Tuning an antibody Fv against a YbjN domain-containing protein

The target is a YbjN domain-containing protein from Alphaproteobacteria: MRALLSDLENNNFNPLDLIEDIVVSNDWPHNRADSNTLYVEVGGEWCDYQLTLAWSNDHKLLQYTWTYNIKVPMKKYNTLYALLNKINLNISSGHFELWVDEGYLMYRNSLISFDYSSITPEKIEYILSSSLADCDKYYPTFQFLLWGDKTPSQAIEASLLETQGEA

The starting Fv, our first template, is numbered sequentially along each chain, with its residues marked VH or VL to distinguish them from the target's: VH: QVQLVQSGAEVKKPGASVKVSCKGSGYKFRSGSVHWVRQAPGQRLEWIGEIFPLIRIAKYNQKFKGRVTLTVDISASTAYMELSSLRSEDTAVYYCARPDNGKRKPLLIWGQGTLVTVSS VL: DVVMTQSPLSLPVTPGEPASISCRSSQSLQNLFGIDKLNWYLQKPGQSPQLLIYGASNRASGVPDRFSGSGSGTDFTLKISRVEAEDVGVYYCMQSLEIPYTFGQGTKVEIK

A model of the two together, with the target as the first chain:
């Protein structure tokens, strides 16, 4: 604990370096765009996601964004906004939103730490696996809305019925 | 062990239809997508389309639009490709394939292939 | 459609010697995040294709480390550091950036 706290307070600490080492050792497709930005391709239950990790040393903040590999048709934007509101009311952490400029659906959240000790490999794995599970949970709902001609309420109901009994 | 097992070889006359089956095992059939790829003799591999079993939505190579239909039977863990109005140029080995569970590896698991011969 | 072009189309090799296969795409295969969506397959005689490399440079599970992929954007290379008899077959590059997925013409590798 004390040695870790000393290392975390050093301006050489960057959690993206640790994450990149893990990504390289597992042969995951990635792009370290700069010292504060890492892109990783990560597989989920239904599809591949683009994970964006952004580090702010000044704010001790790790922002993590999961981008679905689905371009949303502009005609579906207003219906999607209604679905996003319904979904976001029912999740306890993070939020789903539309990246309007590029038309991609994403989940975004941050790990904000007063104390560097909370930025550990185990915590990073926990927040990434937990948020990926949320993305997987709602992927069928988004697909039913976008391609299944469902209303927001129908998309939620359809996804519950089609995933019922999945172990 | 993840497996895709396809139906047997078919011989068809021009103008007929063929329906090839692809049974998946060893994974949750609703997860991910099932792709179809063909290879005519001496030719490159050619992507036909994909279907997402959960939502039963297919996407097609425009080259085959109007002649190919992709479907699934979730209870049988089986995907189907039906190609209509067959021509001699459709003589090929037809494969089903899927990405891995994590989906980072496209077309990782392949069926054994189904030879479809179209001759008069 | 993205056009994929391989060279050479035929590559006779001596066992133990290196081999190199080139693949060029008609447009960049990088997605918005800078990840190259280029894949390499080997089709051994009488078999279904098998994935060797994904994301331009990542070996699929069980693929020997004598296989390596490199390149980015529009130009990609597959290398076999020492060809073995079991490596004969047709090698294809494939782009998975956008549908329809498209394959190169294939490179037939055979023992001379």
């Amino acid at each position: 604990m004390r040695a870790l706290l000393s290392d975390l307070e050093n301006n050489n600490f960057n959690p993206l370096d640790l994450i990149e080492d893990i990504v390289v050792s597992n042969d995951w497709p990635h792009n370290r765009a700069d010292s504060n930005t890492l892109y990783v391709e990560v597989g989920g239950e239904w599809c591949d996601y683009q994970l964006t990790l952004a580090w702010s040393n000044d704010h001790k903040l790790l922002q993590y964004t999961w981008t679905y590999n689905i371009k949303v048709p502009m005609k579906k934007y207003n219906t999607l906004y209604a679905l996003l509101n319904k979904i976001n009311l029912n999740i306890s952490s993070g939020h789903f939103e539309l990246w309007v400029d590029e038309g991609y659906l994403m989940y975004r959240n941050s790990l904000i730490s007063f104390d560097y000790s909370s930025i550990t490999p185990e915590k990073i794995e926990y927040i990434l696996s937990s948020s990926l599970a949320d993305c997987d949970k709602y992927y069928p709902t988004f697909q039913f809305l976008l391609w299944g001609d469902k209303t927001p309420s129908q998309a939620i109901e359809a996804s519950l019925l089609e995933t019922q009994g999945e172990a | 062990q993840v497996q895709l097992v396809q139906s047997g070889a078919e011989v068809k006359k021009p103008g007929a239809s063929v329906k090839v089956s692809c049974k998946g095992s060893g994974y949750k059939f609703r997860s991910g997508s099932v792709h179809w790829v063909r290879q005519a003799p001496g030719q490159r591999l050619e992507w036909i389309g994909e279907i997402f079993p959960l939502i039963r939505i297919a996407k097609y190579n425009q080259k085959f639009k109007g002649r190919v239909t992709l479907t699934v039977d979730i209870s049988a863990s089986t995907a189907y490709m039906e190609l209509s109005s067959l021509r001699s140029e459709d003589t090929a080995v037809y494969y089903c394939a899927r990405p891995d569970n994590g989906k980072r590896k496209p077309l990782l698991i392949w069926g054994q292939g189904t030879l479809v011969t179209v001759s008069s | 459609d993205v056009v994929m072009t391989q060279s050479p189309l035929s590559l006779p090799v001596t066992p133990g010697e290196p081999a190199s296969i080139s693949c060029r795409s008609s447009q960049s295969l990088q997605n918005l995040f800078g990840i190259d969506k280029l894949n390499w397959y080997l089709q051994k005689p009488g078999q279904s294709p098998q994935l060797l490399i994904y994301g331009a440079s990542n070996r699929a599970s069980g693929v020997p480390d004598r296989f390596s992929g490199s390149g980015s954007g529009t130009d990609f290379t597959l290398k076999i550091s020492r060809v073995e008899a079991e490596d004969v077959g047709v090698y294809y590059c494939m782009q998975s950036l956008e549908i329809p997925y498209t394959f190169g013409q294939g490179t037939k590798v055979e023992i001379k």

All structures and binding outcomes here are computational predictions, and none has been measured.

Q: What do VH L54N and VL I35F do to the strength of the complex?

A: They are predicted to strengthen it, and this variant becomes the template. VL I35 touches only target P29 and H30, whereas the larger phenylalanine also reaches Y39, V40, E41 and Q50. VH N54 stays against W46 and trades P140 for a hydrogen bond to Q143. The ring's broader coverage plausibly helps, though either mutation could contribute.

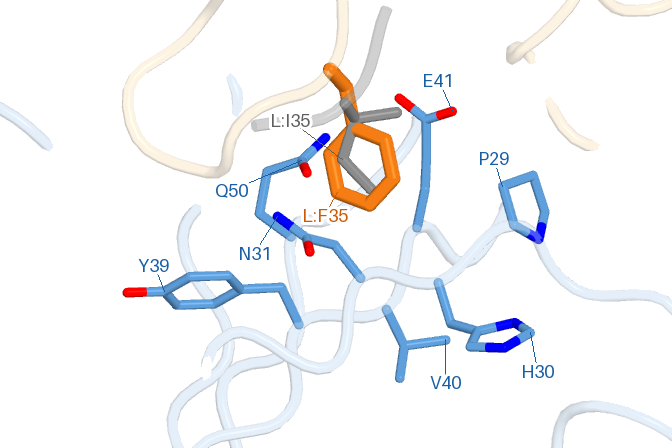
VL I35F near target P29, H30, Y39 and E41, with the old side chain gray, the new one orange and the target's residues blue. The close-ups each come from a single predicted structure, whose polar contacts are dashed; the discussion ignores those that don't recur across predictions.

Q: Is VH S31T with VH K103F affinity-enhancing, affinity-reducing or affinity-neutral?

A: Affinity-enhancing in the model, so both join the template. Threonine's extra methyl group lets VH T31 rest on target W46, which serine only grazes. In CDR-H3, VH F103 keeps lysine's contacts with W46 and C47 and adds E45 and D48. Both seem to improve packing against this target loop.

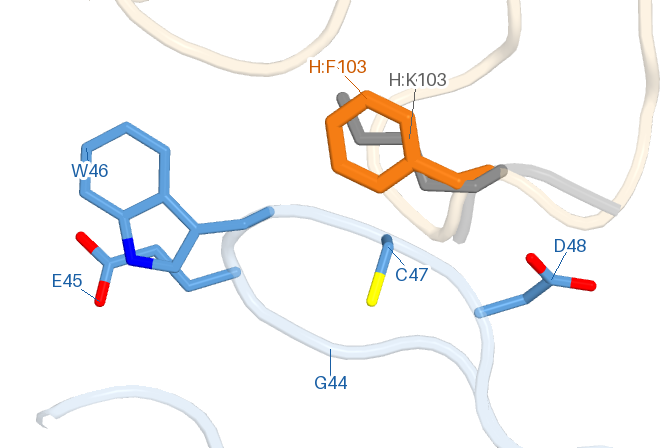
VH K103F beside target residues G44 to D48.

Q: Is complex formation favoured or disfavoured by VH F52M with VL F35M?

A: Disfavoured, by prediction, and the template stays. VL M35 retains target H30, Y39 and V40 but loses P29, N31, E41 and Q50, suggesting that a flexible chain covers this strand surface less well than a ring. VH residue 52 shifts from W147 to W46 and Y139, and VH R30 loses its salt bridge to E162.

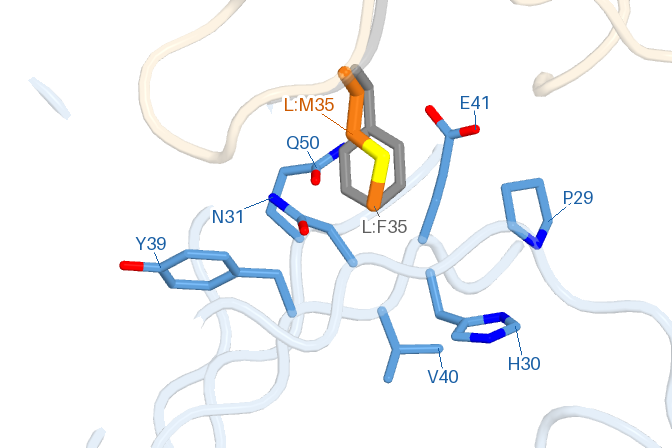
VL F35M with target P29, H30, Y39, V40 and Q50.

Q: Would dropping the variant with VH G32D and VL F33V mean missing a better binder?

A: No, predicted binding declines. The smaller VL V33 still meets target Y39 and Q50, but gives up T67, W99 and a backbone hydrogen bond to N31. VH D32 finds no steady partner where glycine brushes W46, so it appears to offer nothing in return.

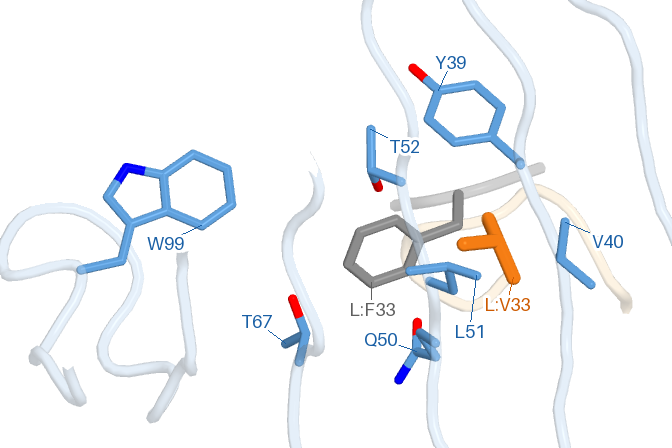
VL F33V among target Y39, Q50, T67 and W99.

Q: How do VL F33Y and VL S96T affect the strength of the complex?

A: They weaken it in the model. VL Y33 adds a hydrogen bond to target T67 but loses W99, so the hydroxyl may cost more in packing than it returns. VL residue 96 has no steady target contact before or after, and any effect there is probably indirect.

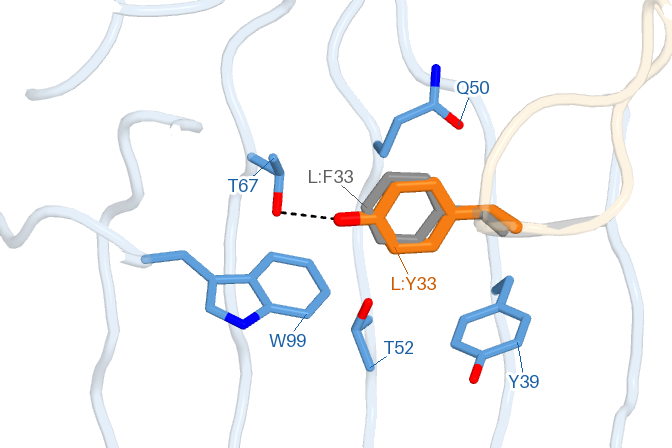
VL F33Y facing target Y39, Q50, T67 and W99.

Q: How should we categorise the effect of VL L32N with VL F35T on affinity?

A: As strongly affinity-reducing, by prediction. In the template, VL L32 lies against target W99, E102 and Y104, while VL F35 covers the patch around H30 and Y39. The variant cannot be placed reliably on the target, so its contacts are unknown. Making both side chains small and polar probably removes much of CDR-L1's packing.

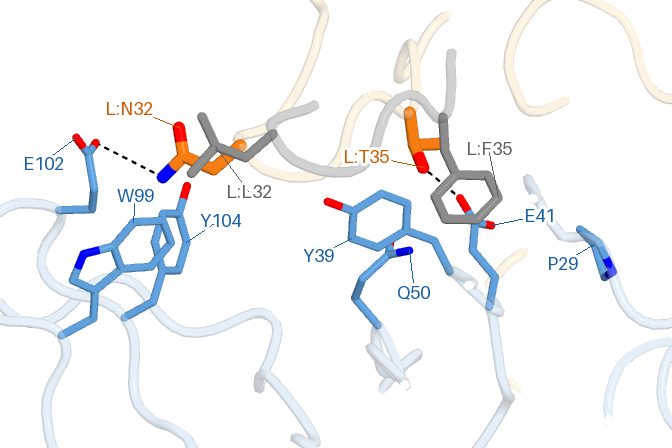
VL F35T and VL L32N with target P29, Y39, W99, E102 and Y104.

Q: Do VH K59F and VL K37Y favour or disfavour complex formation?

A: Neither; computed binding is about the same, and the template stays. VL Y37 replaces salt bridges to target E41 and D48 with hydrogen bonds to E41 and Q50, while VH F59 touches W147 as lysine does. VH R104 gains a salt bridge to E41, but VH F103 loses packing. The gains and losses may cancel.

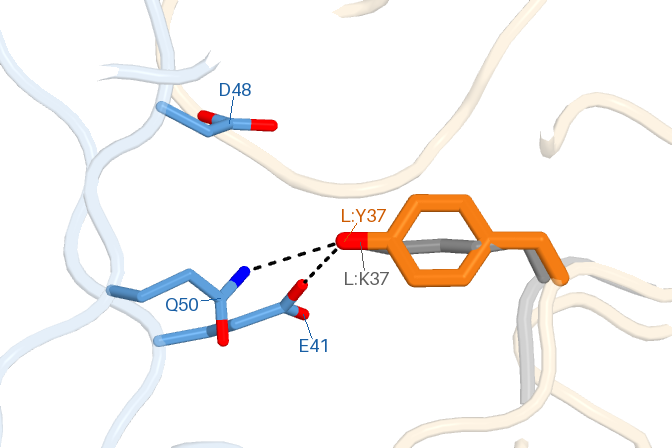
VL K37Y near target E41, D48 and Q50.

Q: Would we miss a better binder by skipping VH G32Y with VH F52A?

A: No, binding is expected to fall. Trimming VH F52 to alanine removes its contact with target W147, and VH Y32 makes no lasting contact despite its size. VH N54 also loses its hydrogen bond to Q143, so CDR-H2 seems to loosen from the target helix.

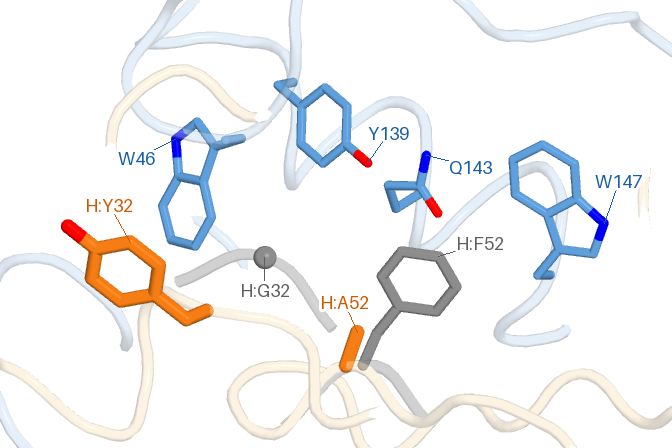
VH F52A and VH G32Y with target W46, Y139, Q143 and W147.

Q: What do VH N54L and VH F103G do to the complex?

A: They are predicted to weaken it. VH L54 exchanges the hydrogen bond to target Q143 for contacts with P140, F144 and E162. VH G103, with no side chain, only skims D48 where phenylalanine spans E45 to D48. That loss may outweigh anything leucine adds.

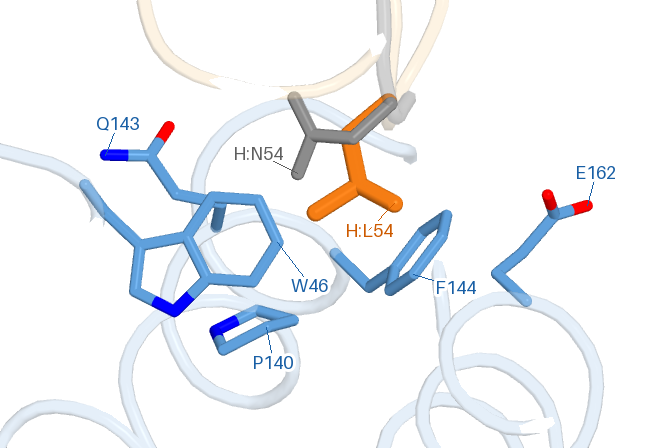
VH N54L among target W46, P140, Q143, F144 and E162.

Q: Does VH F103V with VL F35H enhance affinity, reduce it or leave it alone?

A: It greatly reduces predicted affinity. VH V103 has no steady hold on the target's E45 to D48 loop, and VL H35 keeps only H30 and E41. Histidine is aromatic but smaller and more polar than phenylalanine, so a ring alone may not be enough.

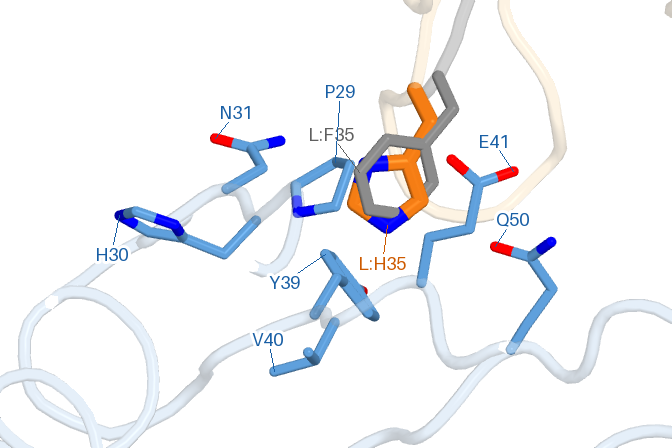
VL F35H beside target H30, Y39, E41 and Q50.

Q: Is complex formation favoured or disfavoured by VH T31S with VL F35I?

A: Disfavoured in the model. Both mutations restore starting residues. VH S31 again only grazes target W46, and VL I35 holds P29, H30 and E41 but loses N31, Y39, V40 and Q50. VL Y54 and VL N58 regain contacts with P29 and D27 respectively, apparently without making up the difference.

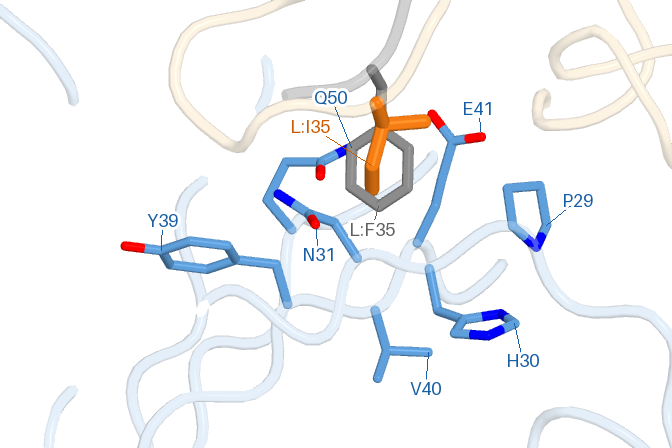
VL F35I with target P29, H30, Y39 and E41.

Q: If VH F103K with VL F35N leaves the panel, do we lose a better binder?

A: No, predicted binding drops steeply. VH K103 merely brushes target G43 and D48. VL N35 makes a hydrogen bond to Q50 in place of the ring's broad packing, which looks like a poor trade. Nearby, VL F33 loses its backbone hydrogen bond to target N31.

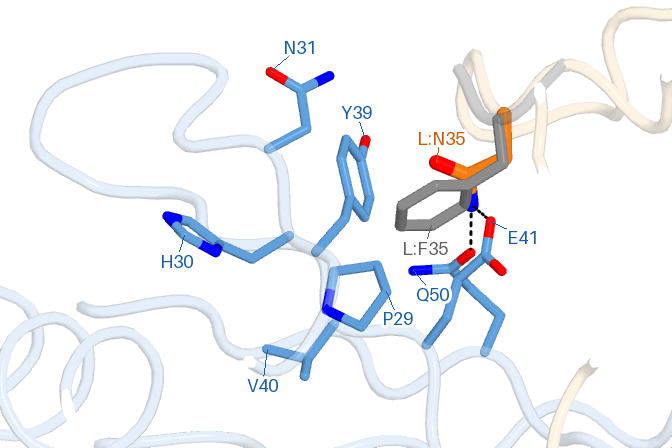
VL F35N near target H30, N31, Y39 and Q50.

Q: What do VH N54L and VL N58Y do to the strength of the complex?

A: They strengthen it in the model, and both enter the template. VH L54 gives up the hydrogen bond to target Q143 and nestles among W46, Y139, P140 and F144, a largely hydrophobic group that suits leucine. Where VL N58 has no steady contact, the longer tyrosine reaches P29 and hydrogen-bonds to the H30 backbone. VH G32 and VH N101 also gain hydrogen bonds to the backbones of W46 and G44 respectively. The credit cannot be split between the mutations.

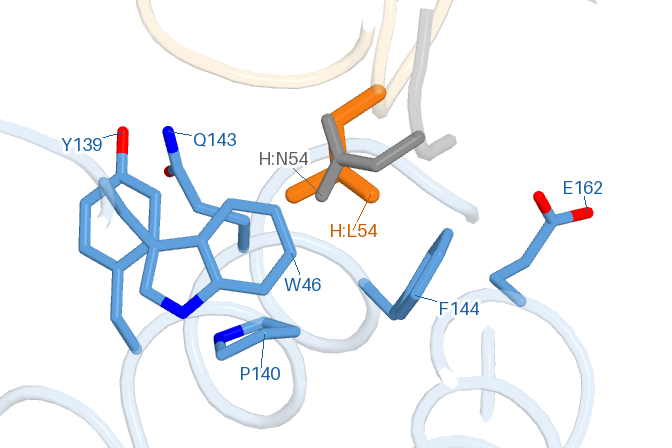
VH N54L with target W46, Y139, P140, Q143 and F144.

Q: On this template, is VH F103K with VL F35N affinity-enhancing, affinity-reducing or affinity-neutral?

A: Again strongly affinity-reducing, by prediction. VH F103 now lies against target E41, D48, Y49 and N69, of which lysine keeps only D48. VL N35 is once more left with a hydrogen bond to Q50, and VH L54 loses Y139 and F144. The updated template does not appear to compensate for losing both rings.

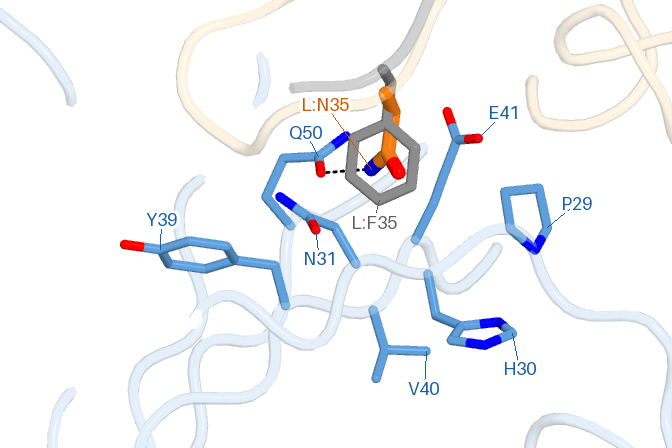
VL F35N beside target P29, Y39, E41 and Q50.

Q: Do VH I55V and VL L32I favour or disfavour complex formation?

A: Neither; the prediction hardly changes, and the template stays. VH V55 touches target Q143, F144 and W147 just as isoleucine does, while VL I32 keeps E102 and adds W99. Both sites seem to tolerate a similar aliphatic side chain.

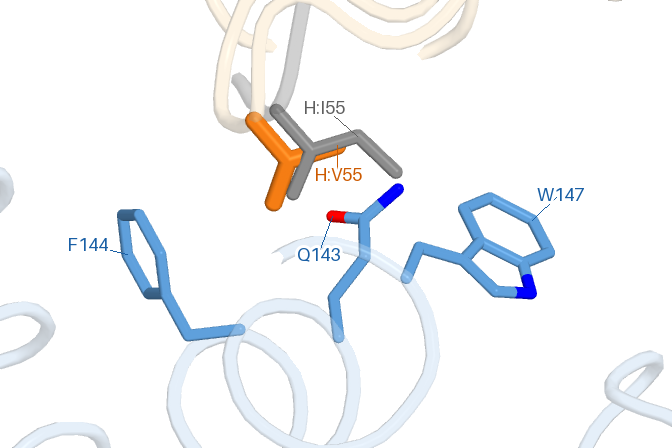
VH I55V against target Q143, F144 and W147.

Q: Would passing over VH K28R with VH G102R mean missing a better binder?

A: No, computed binding declines. VH R28 keeps the salt bridge to target E45 and adds one to E166, and VH R102 meets G43 and G44 where glycine only skims D48. However, VH G32 loses its backbone hydrogen bond to W46, and VH L54 loses Y139 and F144. Fitting arginine into CDR-H3 may displace the neighbouring loops.

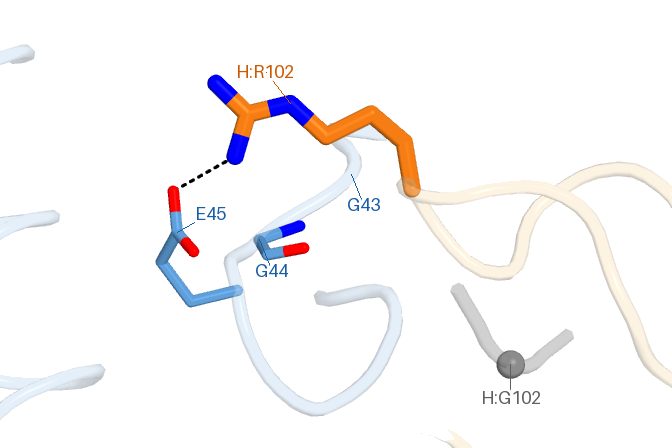
VH G102R near target G43, G44 and E45, with the old binder laid onto the new pose.

Q: How do VH G102R and VL K37Y change the strength of the complex?

A: They are predicted to weaken it. VH R102 forms a backbone hydrogen bond with target G43, and VL Y37 swaps the E41 salt bridge for hydrogen bonds to E41 and Q50. VH G32 again loses its bond to W46, while VH L54 loses W46 and Y139. Similar losses in both VH R102 variants point to the arginine, though it is never tested alone.

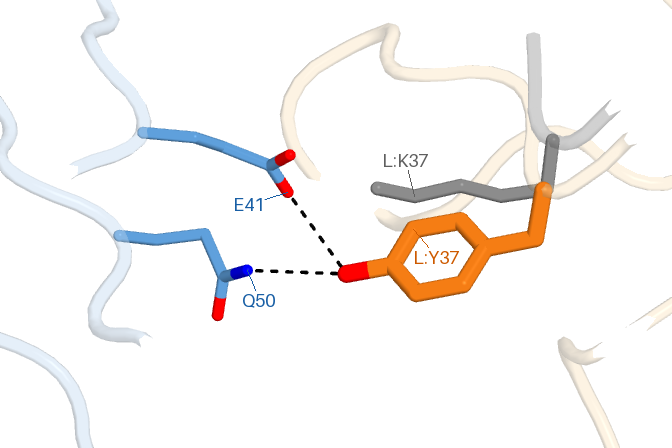
VL K37Y with target E41 and Q50.

The best design carries VH S31T, VH K103F, VL I35F and VL N58Y, with VH residue 54 back at its original leucine. It is predicted to bind far better than the start, with a confidently modelled interface: VH: QVQLVQSGAEVKKPGASVKVSCKGSGYKFRTGSVHWVRQAPGQRLEWIGEIFPLIRIAKYNQKFKGRVTLTVDISASTAYMELSSLRSEDTAVYYCARPDNGFRKPLLIWGQGTLVTVSS VL: DVVMTQSPLSLPVTPGEPASISCRSSQSLQNLFGFDKLNWYLQKPGQSPQLLIYGASYRASGVPDRFSGSGSGTDFTLKISRVEAEDVGVYYCMQSLEIPYTFGQGTKVEIK

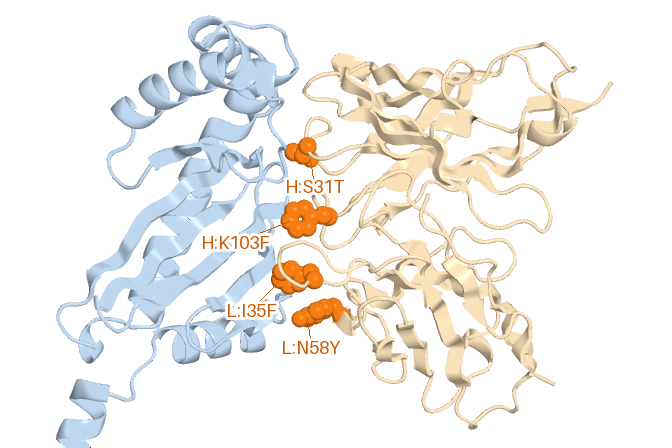
The final complex, with the target pale blue, the binder pale orange and side chains that differ from the start as orange spheres.

Because mutations come in pairs, lessons about single positions are inferences. The predictions most consistently favour phenylalanine at VL 35, across the target strands around H30, Y39 and Q50, and at VH 103, beside D48. They also favour phenylalanine at VL 33 reaching W99, tyrosine at VL 58 against P29, and threonine at VH 31 on W46. Aliphatic side chains suit VH 55 and VL 32. Leucine fits at VH 54, though its advantage over asparagine is unsettled.

Around this packing, the best model pairs VH K28, VH R30, VH R104 and VL K37 with the target's acidic E45, E162, E166, D48 and E41. The predictions favour keeping glycine at VH 32 and VH 102, and they argue against replacing the key phenylalanines with smaller, more flexible or more polar side chains, even when the swap adds a hydrogen bond.